# Fitting a nanobody to a helical patch on an IS200-like transposase

How do you cover a protein surface where greasy side chains sit right beside charged ones? That was the problem posed by our target, a transposase IS200-like domain-containing protein. Its site combined helical stretches, bearing small aliphatic groups and aromatic rings, with neighboring loops, lysines and aspartates.

The target sequence: MNSQTSKVYLFIHVITCVKNKEPLLTKPVRTVLFAHIKKHATENGINVLSVNGTDDHMHIVVQMMPTQNLAQIMKSIRTDSSAWINDGNFIKSHFEWEEGFAALSVSPSGIKQVLDYLEKQEEHHKTKTLESELEVFQKIQI

The starting nanobody: QVQLVESGGGLVQPGRSLRLSCAASGYTFSDNFNAWYRQAPGKQRELVASILDDGKTAYADSVKGRFTISRDNGKNTVYLQMNSLKPEDTAVYYCNVPPRNYWGQGTQVTVSS

Predicted starting complex, target first:
Amino acid sequence: MNSQTSKVYLFIHVITCVKNKEPLLTKPVRTVLFAHIKKHATENGINVLSVNGTDDHMHIVVQMMPTQNLAQIMKSIRTDSSAWINDGNFIKSHFEWEEGFAALSVSPSGIKQVLDYLEKQEEHHKTKTLESELEVFQKIQI
Amino acid sequence: QVQLVESGGGLVQPGRSLRLSCAASGYTFSDNFNAWYRQAPGKQRELVASILDDGKTAYADSVKGRFTISRDNGKNTVYLQMNSLKPEDTAVYYCNVPPRNYWGQGTQVTVSS
Repeated sequence: MNSQTSKVYLFIHVITCVKNKEPLLTKPVRTVLFAHIKKHATENGINVLSVNGTDDHMHIVVQMMPTQNLAQIMKSIRTDSSAWINDGNFIKSHFEWEEGFAALSVSPSGIKQVLDYLEKQEEHHKTKTLESELEVFQKIQI
Repeated sequence: QVQLVESGGGLVQPGRSLRLSCAASGYTFSDNFNAWYRQAPGKQRELVASILDDGKTAYADSVKGRFTISRDNGKNTVYLQMNSLKPEDTAVYYCNVPPRNYWGQGTQVTVSS
């Protein structure tokens, strides 16, 4: 048995949008899709702490192991979820995620607040747009 | 082989109720999600209600508060209780197991005065 000796707390908050921001993820569709994403992630050793979203985008919070690659994690989730939703005839048009995704690290002290934010996505989007959520990434200067 | 058989449709007046049933076989019912879809004449099929294996439900805005999806694992059956029916609810209703592509004949619901 491999004993875990390192204590690693790497949390990433990812936003990925439906291609062209089309509002294809109606509530009954995204409810089954997000449940599938969590199941698929678990089956592939990916620790998804939360997934939620609205009609046109998805937020995911992952806790990464040191051996994992964020690009590979997101490719796995996005490739599988798009195939899953297309196979299920949830919508007639071909579903695609927009190329690229936005990601921010989350401190261990901030993780609870981010998870609470995801849980309330529908409530937040009664007063906020996707564009306003993405503005934080436009303002980051390194 | 997965089989899904819808029943309970009919012709009703606006404001009335119907309960649709979907008898399922050929897969492990309790481990799967279920959904009700509808397709009105000349329109695309739309998902109107979903239920997860843990019982969590979700509804399209057009039916929320009026429709209730439920399931009975002992009978391998999914239900759609449709209250306060409106003419725009007129459609063939299908149940399915997302993401699988198993479609029965559906059951016709017609709401007209």

Every structure and binding effect here was computed, and none was measured. Residues are numbered sequentially along each chain, without an antibody numbering scheme.

At the start, the binder's F33, in CDR1, lay against target V32, A35, H36 and W84. Its CDR2 followed the target helix from K27 to A35, while CDR3 met target W84, N89 and F90. A script chose the substitutions, all in the binder, and each mutant was compared with the best design so far, which I'll call the reference.

## L52→N and P98→W

We began with L52→N and P98→W, and computed binding went down sharply. In CDR2, L52 had covered target T31, V32 and A35; in CDR3, P98 had rested on target W84 and F90. The mutant could not be placed reliably. A polar amide may have suited the first patch poorly, or tryptophan may have crowded the second.

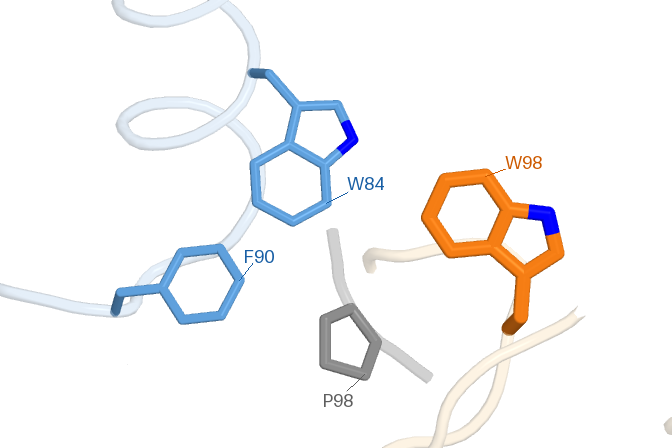
P98→W, overlaid on the earlier pose beside target W84 and F90, with the old side chain gray, the new one orange and target residues blue. These views use one predicted model apiece and draw its polar contacts as dashes; a bond that most other predictions lack is treated as absent in the text.

## F33→Y

With F33→Y alone, computed binding stayed about level. Tyrosine kept the contacts with target V32 and A35 but gave up H36 and W84, and the contacts don't explain why that cost so little. The starting design remained the reference.

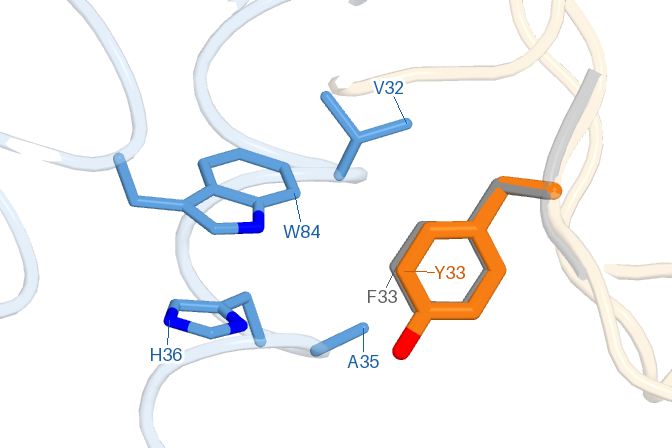
F33→Y among target V32, A35, H36 and W84.

## S50→Q and P98→A

Pairing S50→Q with P98→A sent computed binding far down. In CDR2, S50 had sat against target P28 and hydrogen-bonded to its backbone. No dependable pose emerged, so I can only suggest that glutamine was too long for that space, or alanine too small for the target's W84 and F90.

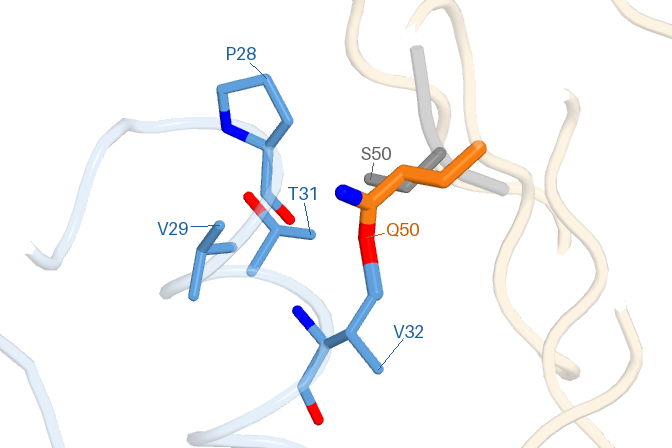
S50→Q near target P28, V29, T31 and V32.

## S50→G and Y59→F

Next came S50→G and Y59→F, and computed binding again went down steeply, leaving the binder's position uncertain. Y59, in CDR2, had only grazed target K27 and P28. That makes the loss of serine's hydroxyl, the partner of the target's P28 backbone, the likelier cause, though the pair didn't isolate it.

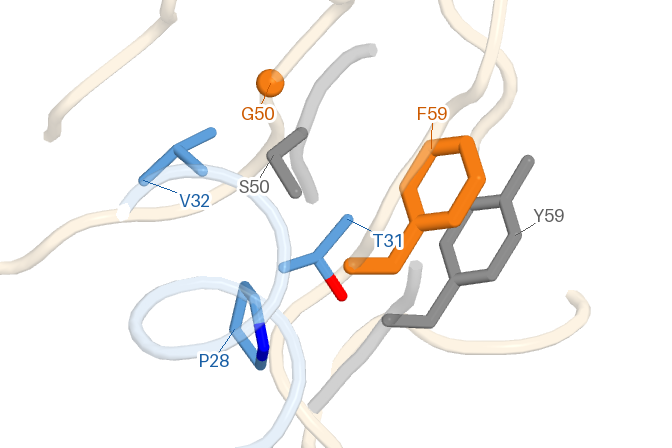
S50→G and Y59→F with target P28, T31 and V32.

## F33→W and Y59→L

When F33→W was combined with Y59→L, computed binding went up, and both entered the reference. Tryptophan met target V32, A35, H36 and W84, as phenylalanine had, while L59 stayed peripheral. Elsewhere, binder A60 gained contact with target P28 and binder P99 with target F90, whereas binder L47 left target F90 and binder P98 left target W84. The broader indole ring plausibly covered its patch better, but the credit belongs to the pair.

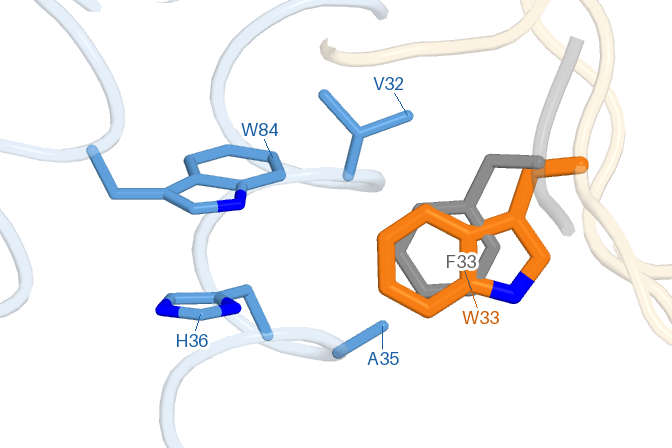
F33→W against target V32, A35, H36 and W84.

## S50→G and L52→V

On this new reference, S50→G with L52→V drove computed binding far down. There was no trustworthy pose to inspect. Glycine could not supply serine's hydrogen bond to target P28, and valine may have fallen short of target T31, V32 and A35, which leucine had reached.

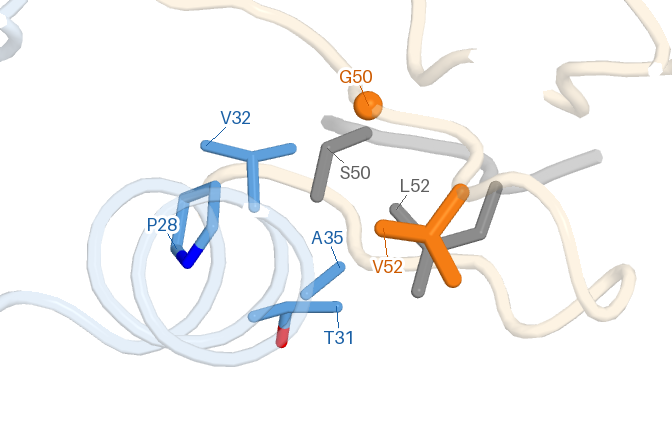
L52→V and S50→G beside target P28, T31, V32 and A35.

## A58→T and P98→H

For A58→T and P98→H, computed binding went down heavily, and the complex had no reliable arrangement. The methyl group of A58, in CDR2, had been tucked against target K27, P28 and T31, where a branched threonine may not have fitted. Histidine also brought a polar ring to the spot where proline had touched target F90.

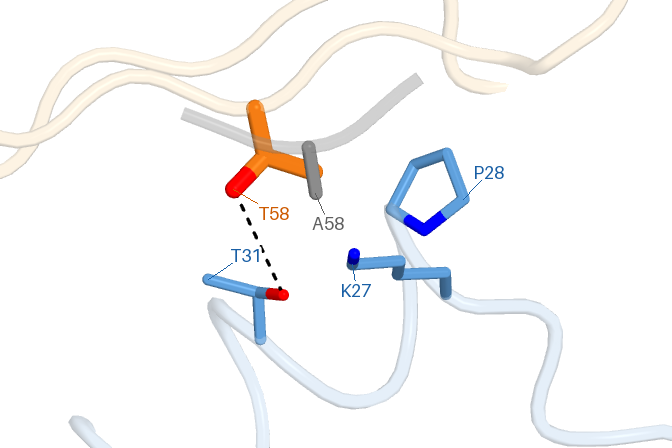
A58→T next to target K27, P28 and T31.

## A58→E and N101→Q

A58→E together with N101→Q also took computed binding a long way down. You might expect glutamate to pair with target K27, but no convincing pose supported that. It may have been too bulky for alanine's place, and lengthening N101, in CDR3, may have disturbed its hydrogen bond to target N89.

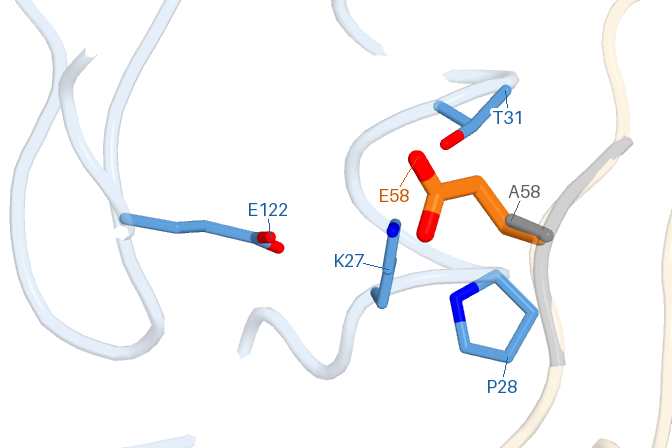
A58→E, overlaid on the earlier pose, with target K27, P28, T31 and E122.

## K56→G and L59→P

After K56→G and L59→P, both in CDR2, computed binding went down sharply. Glycine lost the contact that lysine had made with target T31, while proline, like leucine, merely brushed target K27 and P28. So small a contact change hardly explains the drop. Perhaps a flexible glycine and a rigid proline together unsettled the backbone.

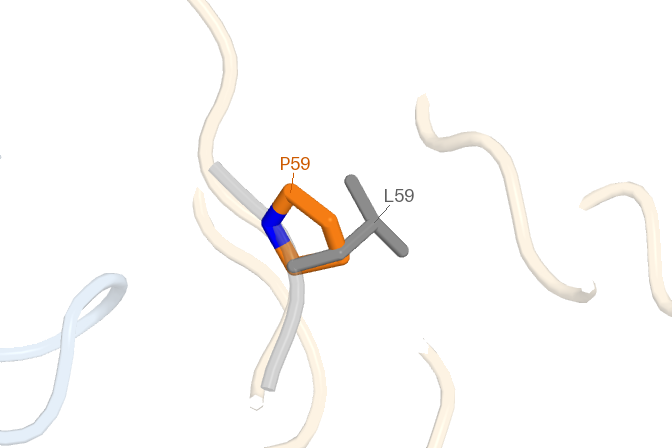
L59→P, with no target residue near enough to be drawn.

## D54→S and P98→I

With D54→S and P98→I, computed binding went up, making this mutant the reference. Isoleucine touched both target W84 and F90, where proline had retained only F90, although binder P99 lost its own contact with that phenylalanine. A branched hydrocarbon seems well matched to those rings. Position 54, in CDR2, had no stable target contact before or after, but removing its charge may still have contributed.

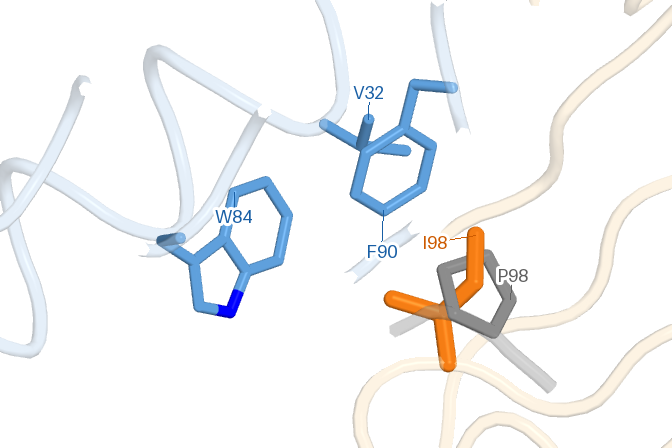
P98→I with target V32, W84 and F90.

## W33→Y and I98→L

Introducing W33→Y and I98→L brought computed binding down. Tyrosine held on to target V32, A35 and H36 but lost W84. Leucine kept target W84 and exchanged F90 for V32. Each substitution thus surrendered an aromatic partner, and either could have mattered. Notice that even two isomers, leucine and isoleucine, found different neighbors.

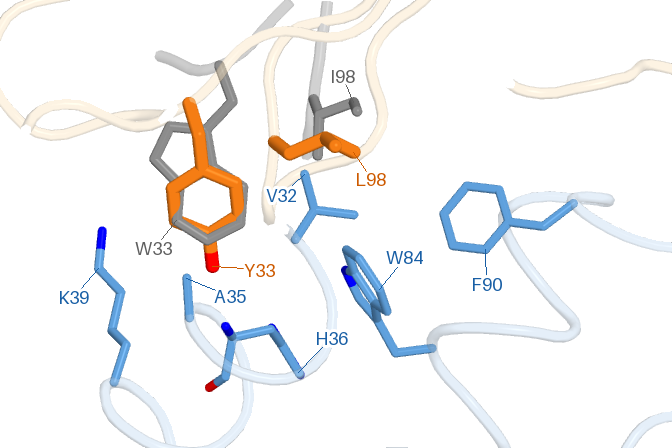
W33→Y and I98→L amid target V32, A35, H36, K39, W84 and F90.

## W33→L and L59→V

The mutant with W33→L and L59→V saw computed binding go far down. L33 reached only target V32, leaving A35, H36 and W84, and binder K56 came away from target T31. V59 remained marginal. Binder R45 moved off the similarly charged target K92, but any relief was apparently outweighed, most plausibly by the loss of the large ring.

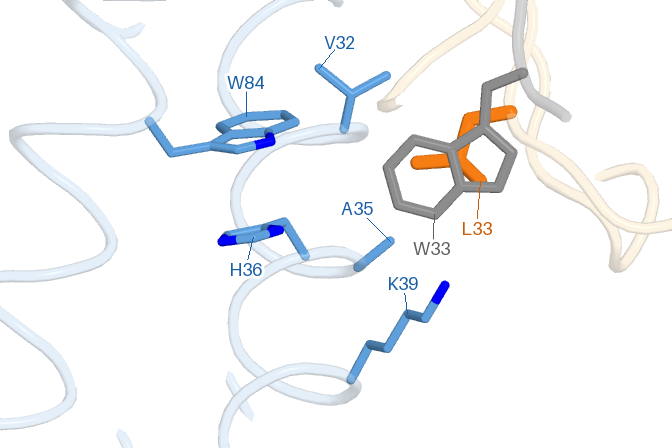
W33→L facing target V32, A35, H36, K39 and W84.

## A58→G

A58→G came alone, and computed binding went up, so glycine was carried forward. Oddly, it only skimmed target K27, P28 and T31, which alanine had pressed against, and binder K56 loosened from target T31. But binder R45 and K64 were no longer near target K92 and K27, respectively, although binder D61 now approached the like charge of target D55. My inference is that removing the methyl let the binder settle more comfortably against the helix.

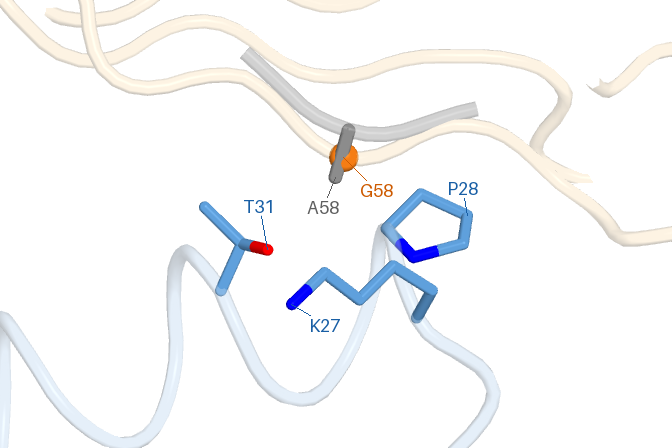
A58→G alongside target K27, P28 and T31.

## L52→S

The single substitution L52→S pushed computed binding down steeply. Leucine had covered target T31, V32 and A35, whereas serine scarcely reached T31 and A35. The effects spread: binder W33 traded target V32 for K39, and binder A60 lost target P28. Here position 52 was isolated, and it appears to have needed nonpolar bulk to seat itself and its neighbors.

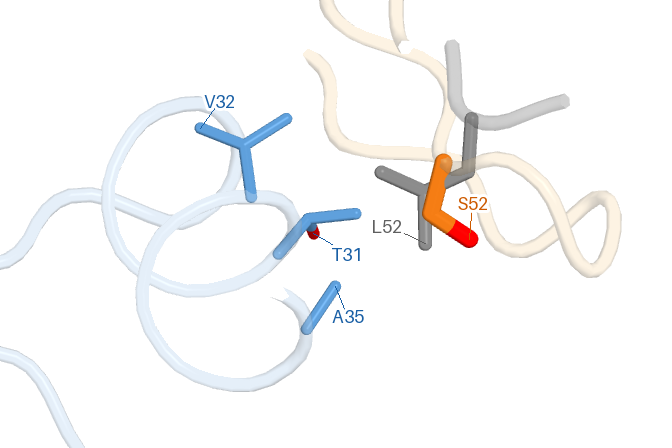
L52→S opposite target T31, V32 and A35.

## T57→K and N101→S

T57→K with N101→S left computed binding essentially unchanged, and the reference stood. Either residue at 57, in CDR2, made only glancing contact with target K27 and T31. N101 by now just brushed target D87, G88 and N89, so there was probably little to lose when serine made no lasting contact.

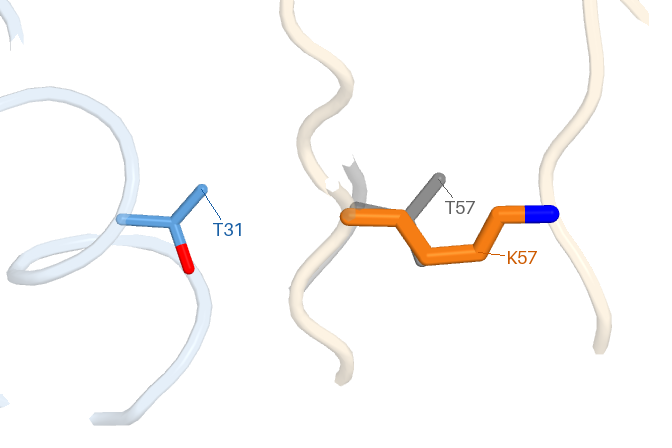
T57→K near target T31.

## K56→L and G58→Y

Under K56→L and G58→Y, computed binding went far down, with no credible pose. K56 had been only lightly in touch with target T31. I suspect the tyrosine more, since it put a large ring where glycine had lain beside target K27, P28 and T31.

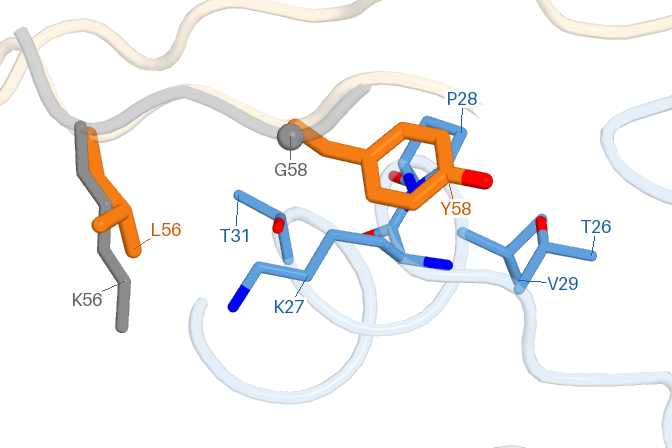
G58→Y and K56→L, overlaid on the earlier pose, with target T26, K27, P28, V29 and T31.

## W33→Y and G58→V

Combining W33→Y and G58→V sent computed binding down by a wide margin, and the binder's placement was unresolved. Tyrosine offered less ring surface for the patch around target V32 and W84, while valine may have crowded target P28. Their effects could not be separated.

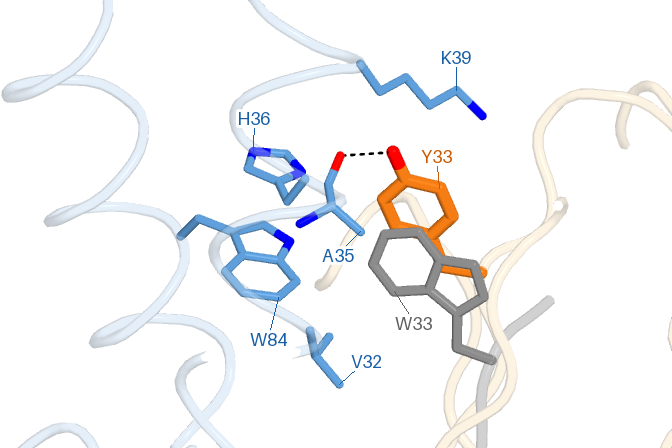
W33→Y with target V32, A35, H36, K39 and W84.

## L59→H and I98→K

With L59→H and I98→K, computed binding went down. Lysine kept target F90 and hydrogen-bonded to the backbone of target G88, but lost W84. H59 stayed at the fringe, and binder A60 slipped off target P28. The new hydrogen bond apparently did not repay the lost nonpolar contact.

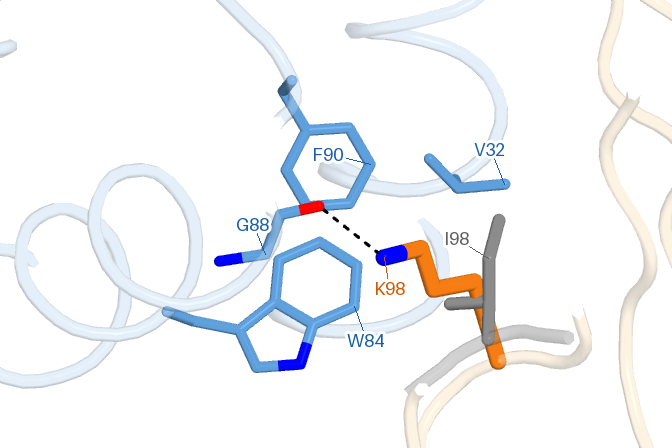
I98→K among target V32, W84, G88 and F90.

## F33→W, D54→S, A58→G, Y59→L and P98→I together

The best design overall carried these five substitutions. Its computed binding had gone far up from the start, and its interface was predicted with confidence.

Its sequence: QVQLVESGGGLVQPGRSLRLSCAASGYTFSDNWNAWYRQAPGKQRELVASILDSGKTGLADSVKGRFTISRDNGKNTVYLQMNSLKPEDTAVYYCNVIPRNYWGQGTQVTVSS

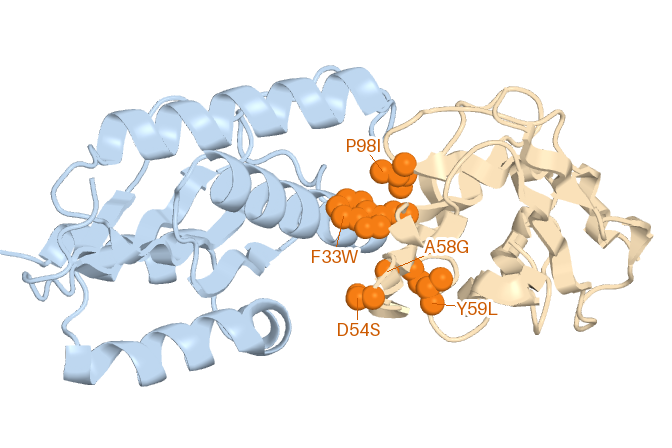
The final complex, with the target pale blue, the binder pale orange and side chains that differ from the start as orange spheres.

So what did this target want? The predictions favored three nonpolar anchors on the binder: a broad aromatic, W33, over target V32, A35, H36 and W84; a leucine at 52 along target T31, V32 and A35; and a branched isoleucine at 98 against target W84 and F90. The evidence for W33 and I98 came from paired substitutions.

Around target P28, they favored small residues: glycine at binder position 58, and serine at 50 with its hydrogen bond to the target backbone. The binder's framework completed the interface, with L47 and A60 on target P28, Q44 on target K92, and Y37 hydrogen-bonded to the backbone of target N89.

The predictions argued against a small polar residue at binder position 52. Less certainly, because these changes came in pairs, they also argued against losing the ring at 33, replacing S50, adding bulk at 58, placing proline at 59 or putting a charge at 98.